Biochemist: The target is a PIN family toxin component of a toxin-antitoxin system from Nitrospirota.

Target sequence: MKVVIDCNIFISAGLNRGTCRDLIYELIEHHTVYFSPEIIEEYTVVINRPKFQKVPAFNLILQDLGTVAIIVKPVQLSFKLADPNDETYLATALTAKANVIITGNKKHFPLDEYEGVKILSPREFLDLL

Starting nanobody, numbered sequentially: QVQLVESGGGLVQPGGSLRLSCAASGSIGDLAEVGWYRQAPGEQRESVASMNLFIGPEYADSVKGRFTISRDNAKNTVALQMNSLKPEDTAVYYCHARRNYENSSRDYWGQGTQVTVSS

Co-folded model of the target and the binder:
Amino acid sequence: MKVVIDCNIFISAGLNRGTCRDLIYELIEHHTVYFSPEIIEEYTVVINRPKFQKVPAFNLILQDLGTVAIIVKPVQLSFKLADPNDETYLATALTAKANVIITGNKKHFPLDEYEGVKILSPREFLDLL
Amino acid sequence: QVQLVESGGGLVQPGGSLRLSCAASGSIGDLAEVGWYRQAPGEQRESVASMNLFIGPEYADSVKGRFTISRDNAKNTVALQMNSLKPEDTAVYYCHARRNYENSSRDYWGQGTQVTVSS
Repeated sequence: MKVVIDCNIFISAGLNRGTCRDLIYELIEHHTVYFSPEIIEEYTVVINRPKFQKVPAFNLILQDLGTVAIIVKPVQLSFKLADPNDETYLATALTAKANVIITGNKKHFPLDEYEGVKILSPREFLDLL
Repeated sequence: QVQLVESGGGLVQPGGSLRLSCAASGSIGDLAEVGWYRQAPGEQRESVASMNLFIGPEYADSVKGRFTISRDNAKNTVALQMNSLKPEDTAVYYCHARRNYENSSRDYWGQGTQVTVSS
């Protein structure tokens, strides 16, 4: 599937062995992962926060994501969301013609689907496989 | 498609410095990796320095502390600052980039620029 991954899923994957880490490596190995320059910057800014400096898994995961990630330059949405960061994820997914945005925070997206792009939790995505 | 053009090679004495530049025909901000390789006569092409989307520069052990890779996304250029050059650094230096696609990737290479370190 073609996917865009919320930064919070990456954070959870770096902090703990669990569902989010298993998900990210499933995506790296068997799916297509899309980013935009803005999302790459968000990931980079987050891992440089002081509380995350001593978590070696972040660099390992990013090294592996970097080998497969496809970058798109998002087109501007014709509408607004409450959080501009969520607009970036949606614009990236629509530009890439992705199937899914995977997020732990579905409530930030008023619709369950946008022009064929589904908004799924990590659990919901894994249950489709 | 990405076209890569190197410049800045030449003849230099041991201990000297050179700065290589690579101009890309398109945006480098959407390339998964950019870097420099080199090939001496009779040798295999080897990685010298690289940068990916998220992780900072990586260097071959033989050039660590002497070479510095950088990129300027606004100018679509990648540079290699080479200091404390040694005769064993003599090679053709190639700019390299990789773009990922669904189910594949593509490597792009420049034509190469000669670096000669000799008395």

Structural biologist: The structures and binding effects are computed estimates that experiments would have to confirm.

Biochemist: Does Ser27→Thr in the binder's CDR1 disrupt association with the target?

Structural biologist: No, predicted association is unaffected. Serine's hydrogen bond to target Lys73 fades to a glancing contact, while binder Asn100 gains one to the backbone of target Gly66. The starting design remains the parent.

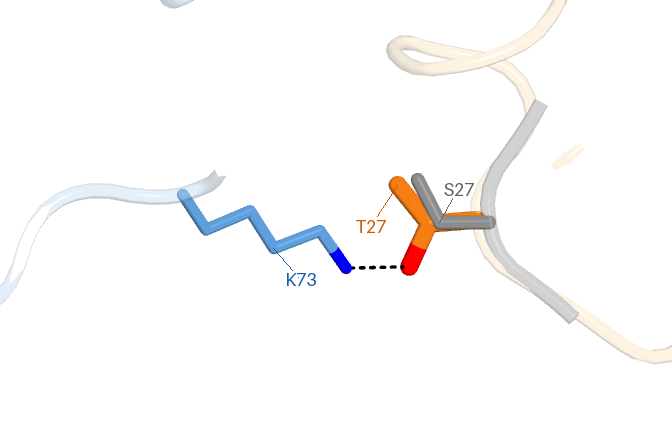
Ser27→Thr beside Lys73, with the old side chain gray, the new one orange and target residues blue. These views use one predicted model apiece and draw its polar contacts as dashes; the description keeps to bonds found in a majority of the models.

Biochemist: Is Ile55→Glu in CDR2 likely to strengthen binding?

Structural biologist: No, the prediction is that it weakens it. Isoleucine rests against target Asn59 and Leu62, whereas glutamate meets only Gln63. A charged group is probably a poor substitute for nonpolar surface here. Ile55 stays.

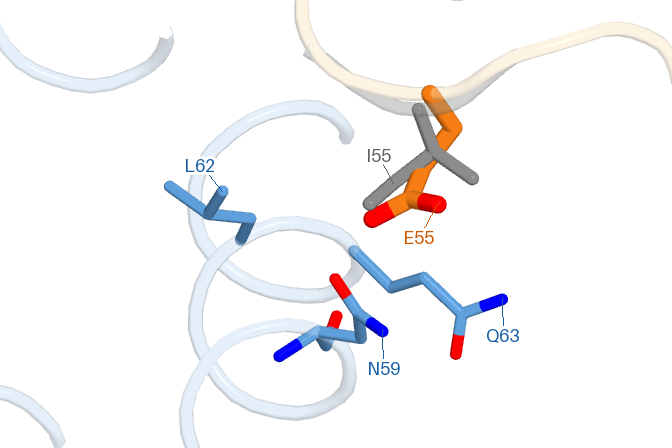
Ile55→Glu with target Asn59, Leu62 and Gln63.

Biochemist: Does Ala32→Asn in CDR1 improve complementarity?

Structural biologist: Yes, predicted binding improves. Alanine only grazes target Gly66 and Ala69, but asparagine hydrogen-bonds to their backbone. That apparently outweighs binder Asn100 losing its packing against target Val68. This mutant becomes the parent.

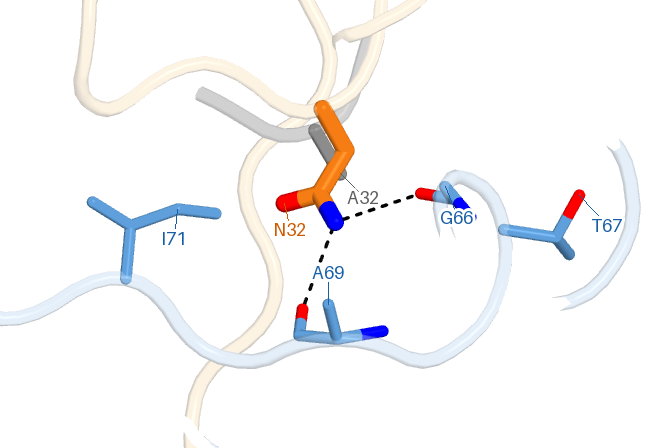
Ala32→Asn with target Gly66, Thr67, Ala69 and Ile71.

Biochemist: If we make Arg98→Thr in CDR3, do we lose affinity?

Structural biologist: No, computed affinity is kept. Arginine's hydrogen bond to the backbone of target Thr67 disappears with nothing replacing it, so it seems dispensable. With no gain, the parent stands.

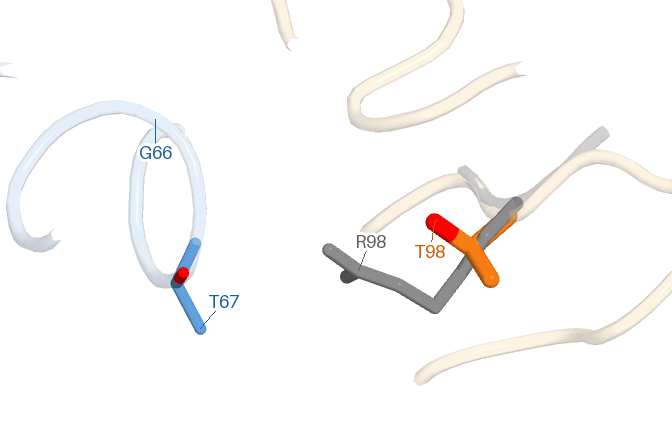
Arg98→Thr with target Gly66 and Thr67.

Biochemist: Would Leu53→Pro/Arg98→Ile/Glu102→Asp give a stronger or weaker binder?

Structural biologist: Much weaker, by prediction. In CDR2, proline keeps target Ile40 but loses leucine's contacts with Gly66 and Ile71. In CDR3, Ile98 loses the bond to target Thr67. Asp102 retains the salt bridge to target Lys2 and hydrogen bond to Tyr34, but no longer lies against that tyrosine. Proline may also distort its loop, though no change is isolated. All are dropped.

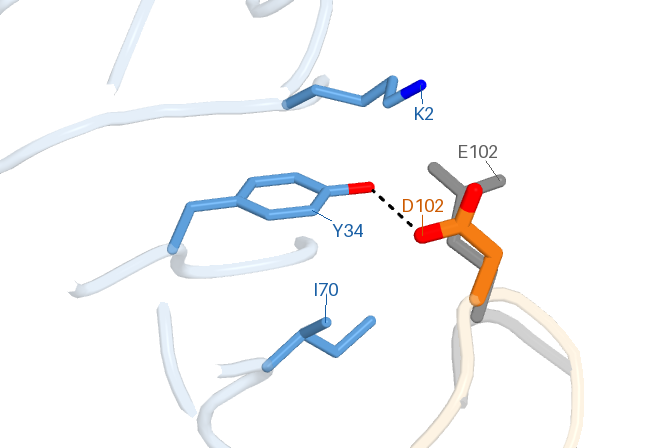
Glu102→Asp with target Lys2, Tyr34 and Ile70.

Biochemist: Does Glu58→His in CDR2 disrupt association?

Structural biologist: No, modelled association is unaffected. In this parent, glutamate only brushes target Gln63, and histidine makes no lasting contact, so little seems at stake. Glu58 stays.

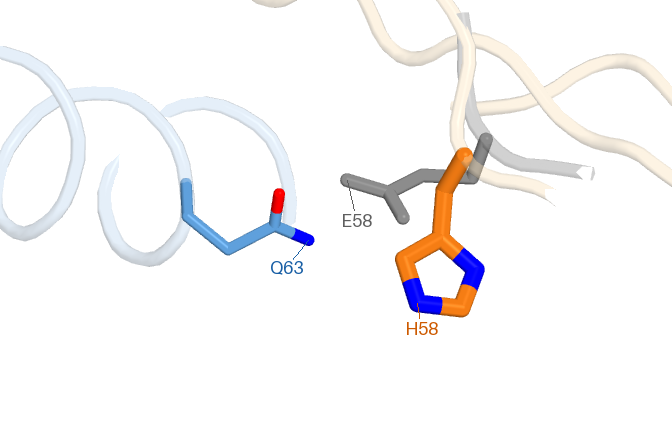
Glu58→His beside target Gln63.

Biochemist: Is Arg98→Tyr likely to strengthen binding?

Structural biologist: No, it is predicted to be neutral. Tyrosine keeps the backbone bond to target Thr67 and leans against that residue. Binder Asn100 regains target Val68 but loses its bonds to Thr67 and Ala69, and binder Ile55 leaves target Asn59. Gains and losses may cancel, and Arg98 stays.

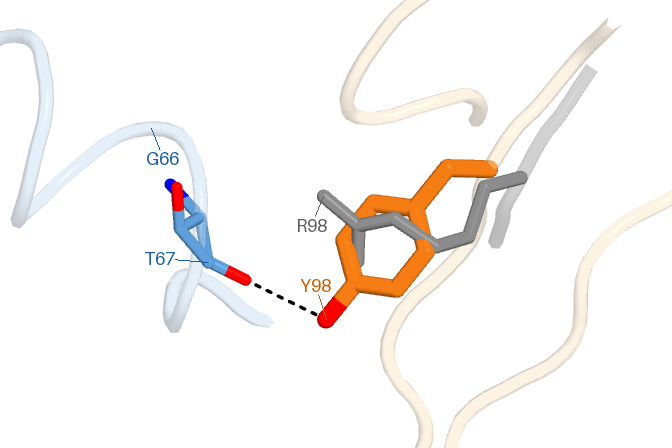
Arg98→Tyr with target Gly66 and Thr67.

Biochemist: Does Gly56→Leu in CDR2 improve complementarity?

Structural biologist: Yes, computed binding improves. Glycine has no stable contact, while leucine settles against Asn59, Leu62 and Gln63 on a target helix, taking over from binder Ile55. Binder Asn52 also gains a hydrogen bond to the backbone of target Leu62. Leucine probably covers this surface better, and it joins the parent.

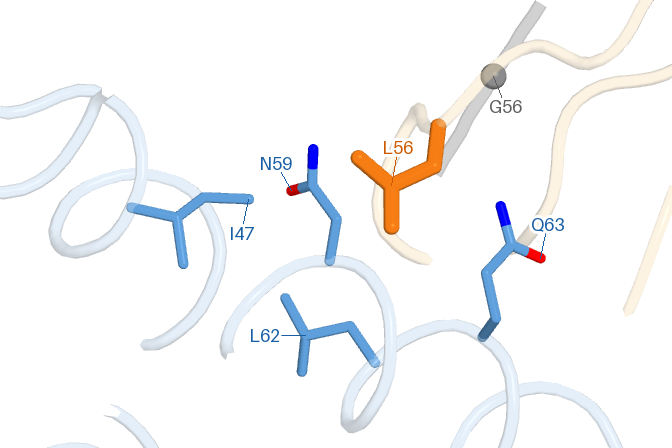
Gly56→Leu with target Ile47, Asn59, Leu62 and Gln63.

Biochemist: If we make Gly29→Tyr in CDR1, do we lose affinity?

Structural biologist: No, predicted affinity is kept. Glycine skims target Ile71, and tyrosine, for all its bulk, only skims Ile71 and Pro37. It is not adopted.

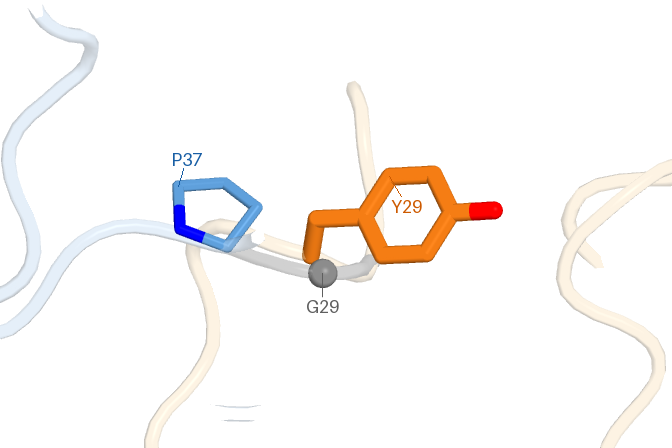
Gly29→Tyr beside target Pro37.

Biochemist: Would Gly29→Pro give a stronger or weaker binder?

Structural biologist: Neither; the prediction is comparable to before. Proline restricts the backbone but makes the same faint contact with target Ile71. The parent stands.

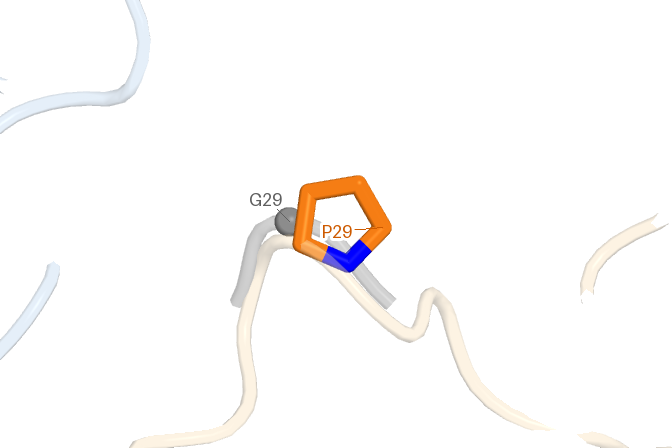
Gly29→Pro, with no target residue close enough to draw.

Biochemist: Does Asp30→Leu/Leu56→Thr/Glu102→Gly disrupt association?

Structural biologist: Yes, predicted association suffers. In CDR1, Leu30 trades a salt bridge with target Lys73 for contact with Pro37 and Ile71. Thr56 lets go of the target helix, and binder Asn52 loses its backbone bond there. Gly102 forfeits the bonds to target Lys2 and Tyr34. The losses at 56 and 102 are plausible causes, but the effects cannot be separated. None is kept.

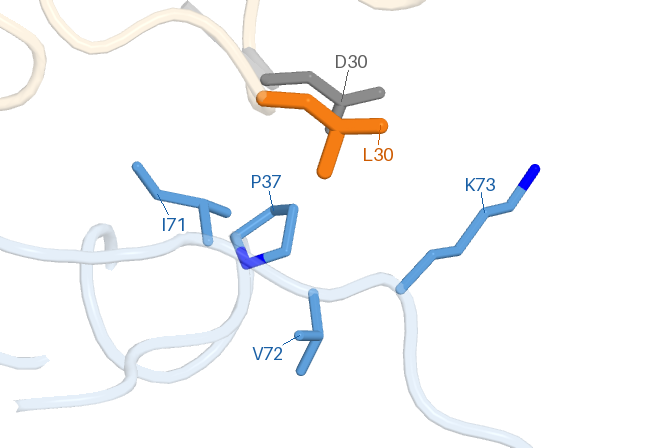
Asp30→Leu with target Pro37, Ile71, Val72 and Lys73.

Biochemist: Is Gly29→Leu likely to strengthen binding?

Structural biologist: Yes, the model suggests so. Where glycine hardly reaches target Ile71, leucine sits against target Pro37. Its branched, nonpolar side chain seems to fit that ring as tyrosine and proline do not. This is the new parent.

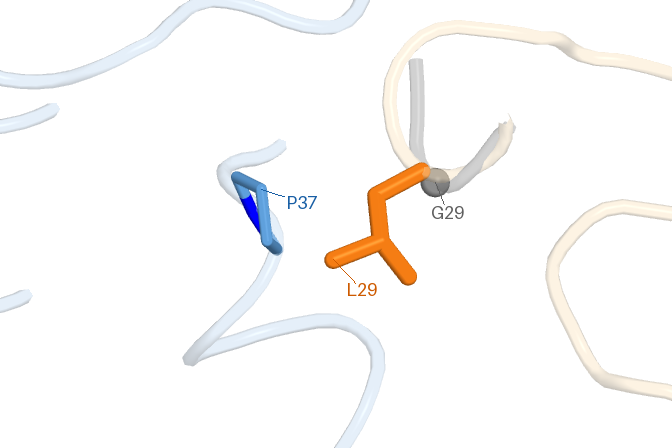
Gly29→Leu beside target Pro37.

Biochemist: Does Asp30→Leu/Ile55→Tyr/Ser104→Gly improve complementarity?

Structural biologist: Yes, predicted binding improves. Leu30 exchanges the salt bridge with target Lys73 for nonpolar contact with Pro37. Tyr55 lies against target Thr44, as isoleucine does in the parent, and CDR3 position 104 has no steady contact either way. Binder Glu102 gains contact with target Ile70. No single change can take the credit, and all are carried forward.

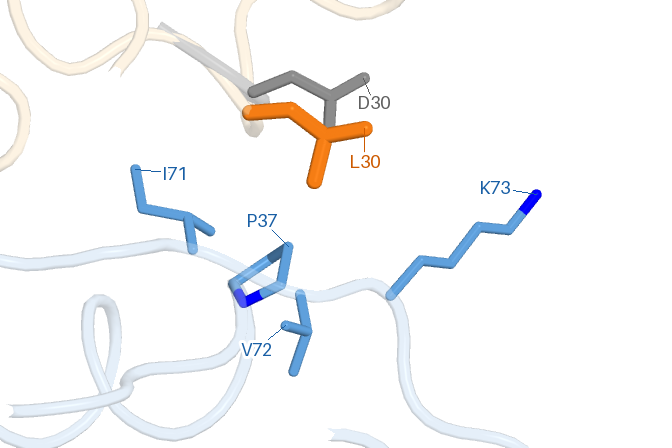
Asp30→Leu with target Pro37, Ile71, Val72 and Lys73.

Biochemist: If we make Arg98→Tyr in this parent, do we lose affinity?

Structural biologist: No, modelled affinity is kept. This time tyrosine loses the bond to target Thr67, only grazing it and Gly66, while binder Arg99 gains a hydrogen bond to the backbone of target Ile71. Arg98 stays.

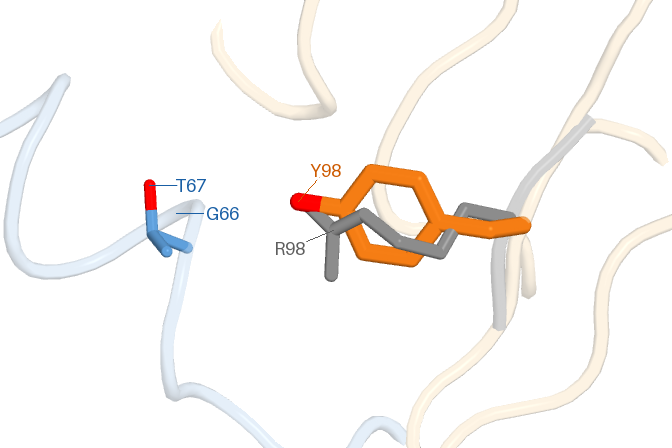
Arg98→Tyr with target Gly66 and Thr67.

Biochemist: Would Asn32→Leu give a stronger or weaker binder?

Structural biologist: Far weaker, by prediction. Leucine is similar in size, but its side chain cannot hydrogen-bond to the backbone of target Gly66 and Ala69. Neighbouring contacts shift too: binder Leu29 leaves target Pro37, and binder Leu53 trades target Ile40 and Gly66 for Ala69. New contacts from binder Leu31 and Tyr55 do not compensate. The amide probably helps seat the loops, and Asn32 stays.

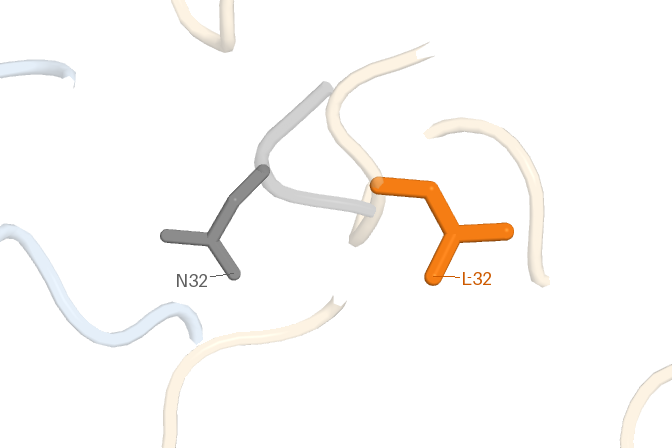
Asn32→Leu, with the old binder laid onto the new pose and no target residue close enough to draw.

Biochemist: Does Phe54→Met in CDR2 disrupt association?

Structural biologist: Yes, computed association weakens. Phenylalanine nestles among target Phe35, Ile40, Tyr43, Leu62, Leu65 and Gly66, while methionine keeps only Ile40 and Leu62. Binder Asn52 and Tyr55 also lose their hold on target Leu62 and Thr44, though binder Leu30 gains target Ile71 and Val72. A slender chain apparently underfills this hydrophobic pocket, so Phe54 stays.

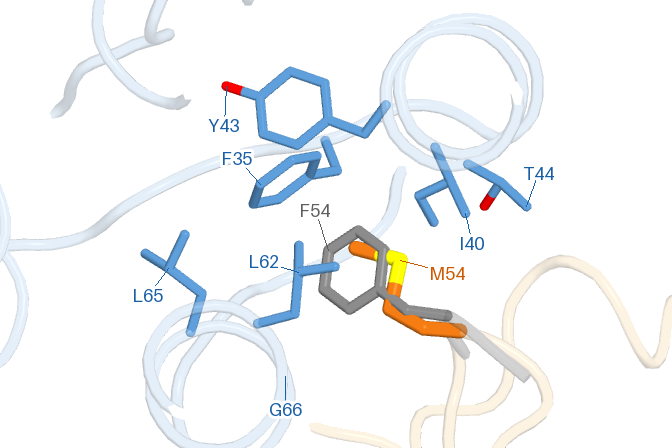
Phe54→Met with target Phe35, Ile40, Tyr43, Thr44, Leu62, Leu65 and Gly66.

Biochemist: Is Phe54→Arg likely to strengthen binding?

Structural biologist: No, it is predicted to weaken it greatly. Arginine abandons the pocket for target Thr67, and the binder adopts a different pose. Burying a charge among those nonpolar side chains is presumably too costly. The parent stands.

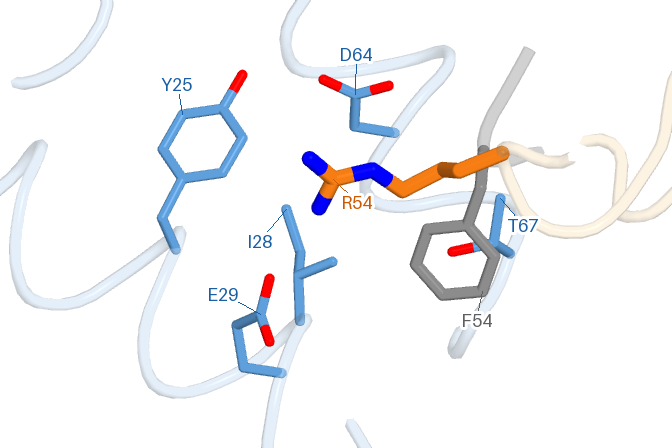
Phe54→Arg, with the old binder laid onto the new pose, near target Tyr25, Ile28, Glu29, Asp64 and Thr67.

Biochemist: Does Arg98→Ile improve complementarity?

Structural biologist: No, predicted binding is unchanged. Like threonine, isoleucine gives up the backbone bond to target Thr67 at no evident cost. Arg98 stays.

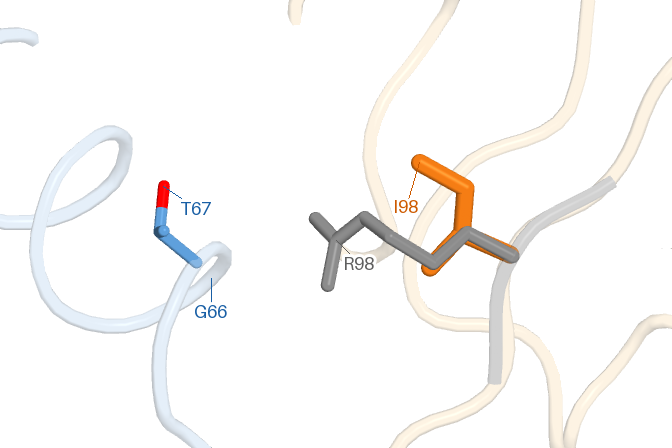
Arg98→Ile with target Gly66 and Thr67.

Biochemist: Which design comes out best?

Structural biologist: The current parent, carrying Gly29→Leu/Asp30→Leu/Ala32→Asn/Ile55→Tyr/Gly56→Leu/Ser104→Gly. It is predicted to bind far better than the start, with a confidently modelled interface.

Its sequence is: QVQLVESGGGLVQPGGSLRLSCAASGSILLLNEVGWYRQAPGEQRESVASMNLFYLPEYADSVKGRFTISRDNAKNTVALQMNSLKPEDTAVYYCHARRNYENGSRDYWGQGTQVTVSS

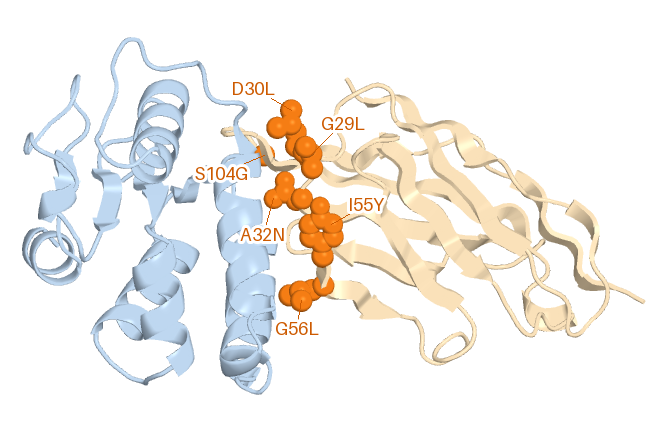
The final complex, with the target pale blue, the binder pale orange and the changed side chains as orange spheres.

Biochemist: What does this target want from a binder?

Structural biologist: The predictions favor an aromatic ring at binder position 54, filling the hydrophobic pocket, and an amide at 32, bonding to the backbone of target Gly66 and Ala69. They also favor leucine at 56, against target Asn59 and Leu62, and at 29, against target Pro37. Binder Leu30, Leu53 and Tyr55 extend that packing, while Asn52 and Asn100 bond to the target backbone and Glu102 pairs with target Lys2, though their individual worth is not isolated. Binder positions 27, 58 and 98 tolerate the single changes tried. The predictions argue against a charged or slender side chain at 54, glutamate at 55 and a bulky nonpolar one at 32, and, less certainly, against changes that strip contacts from 53, 56 or 102.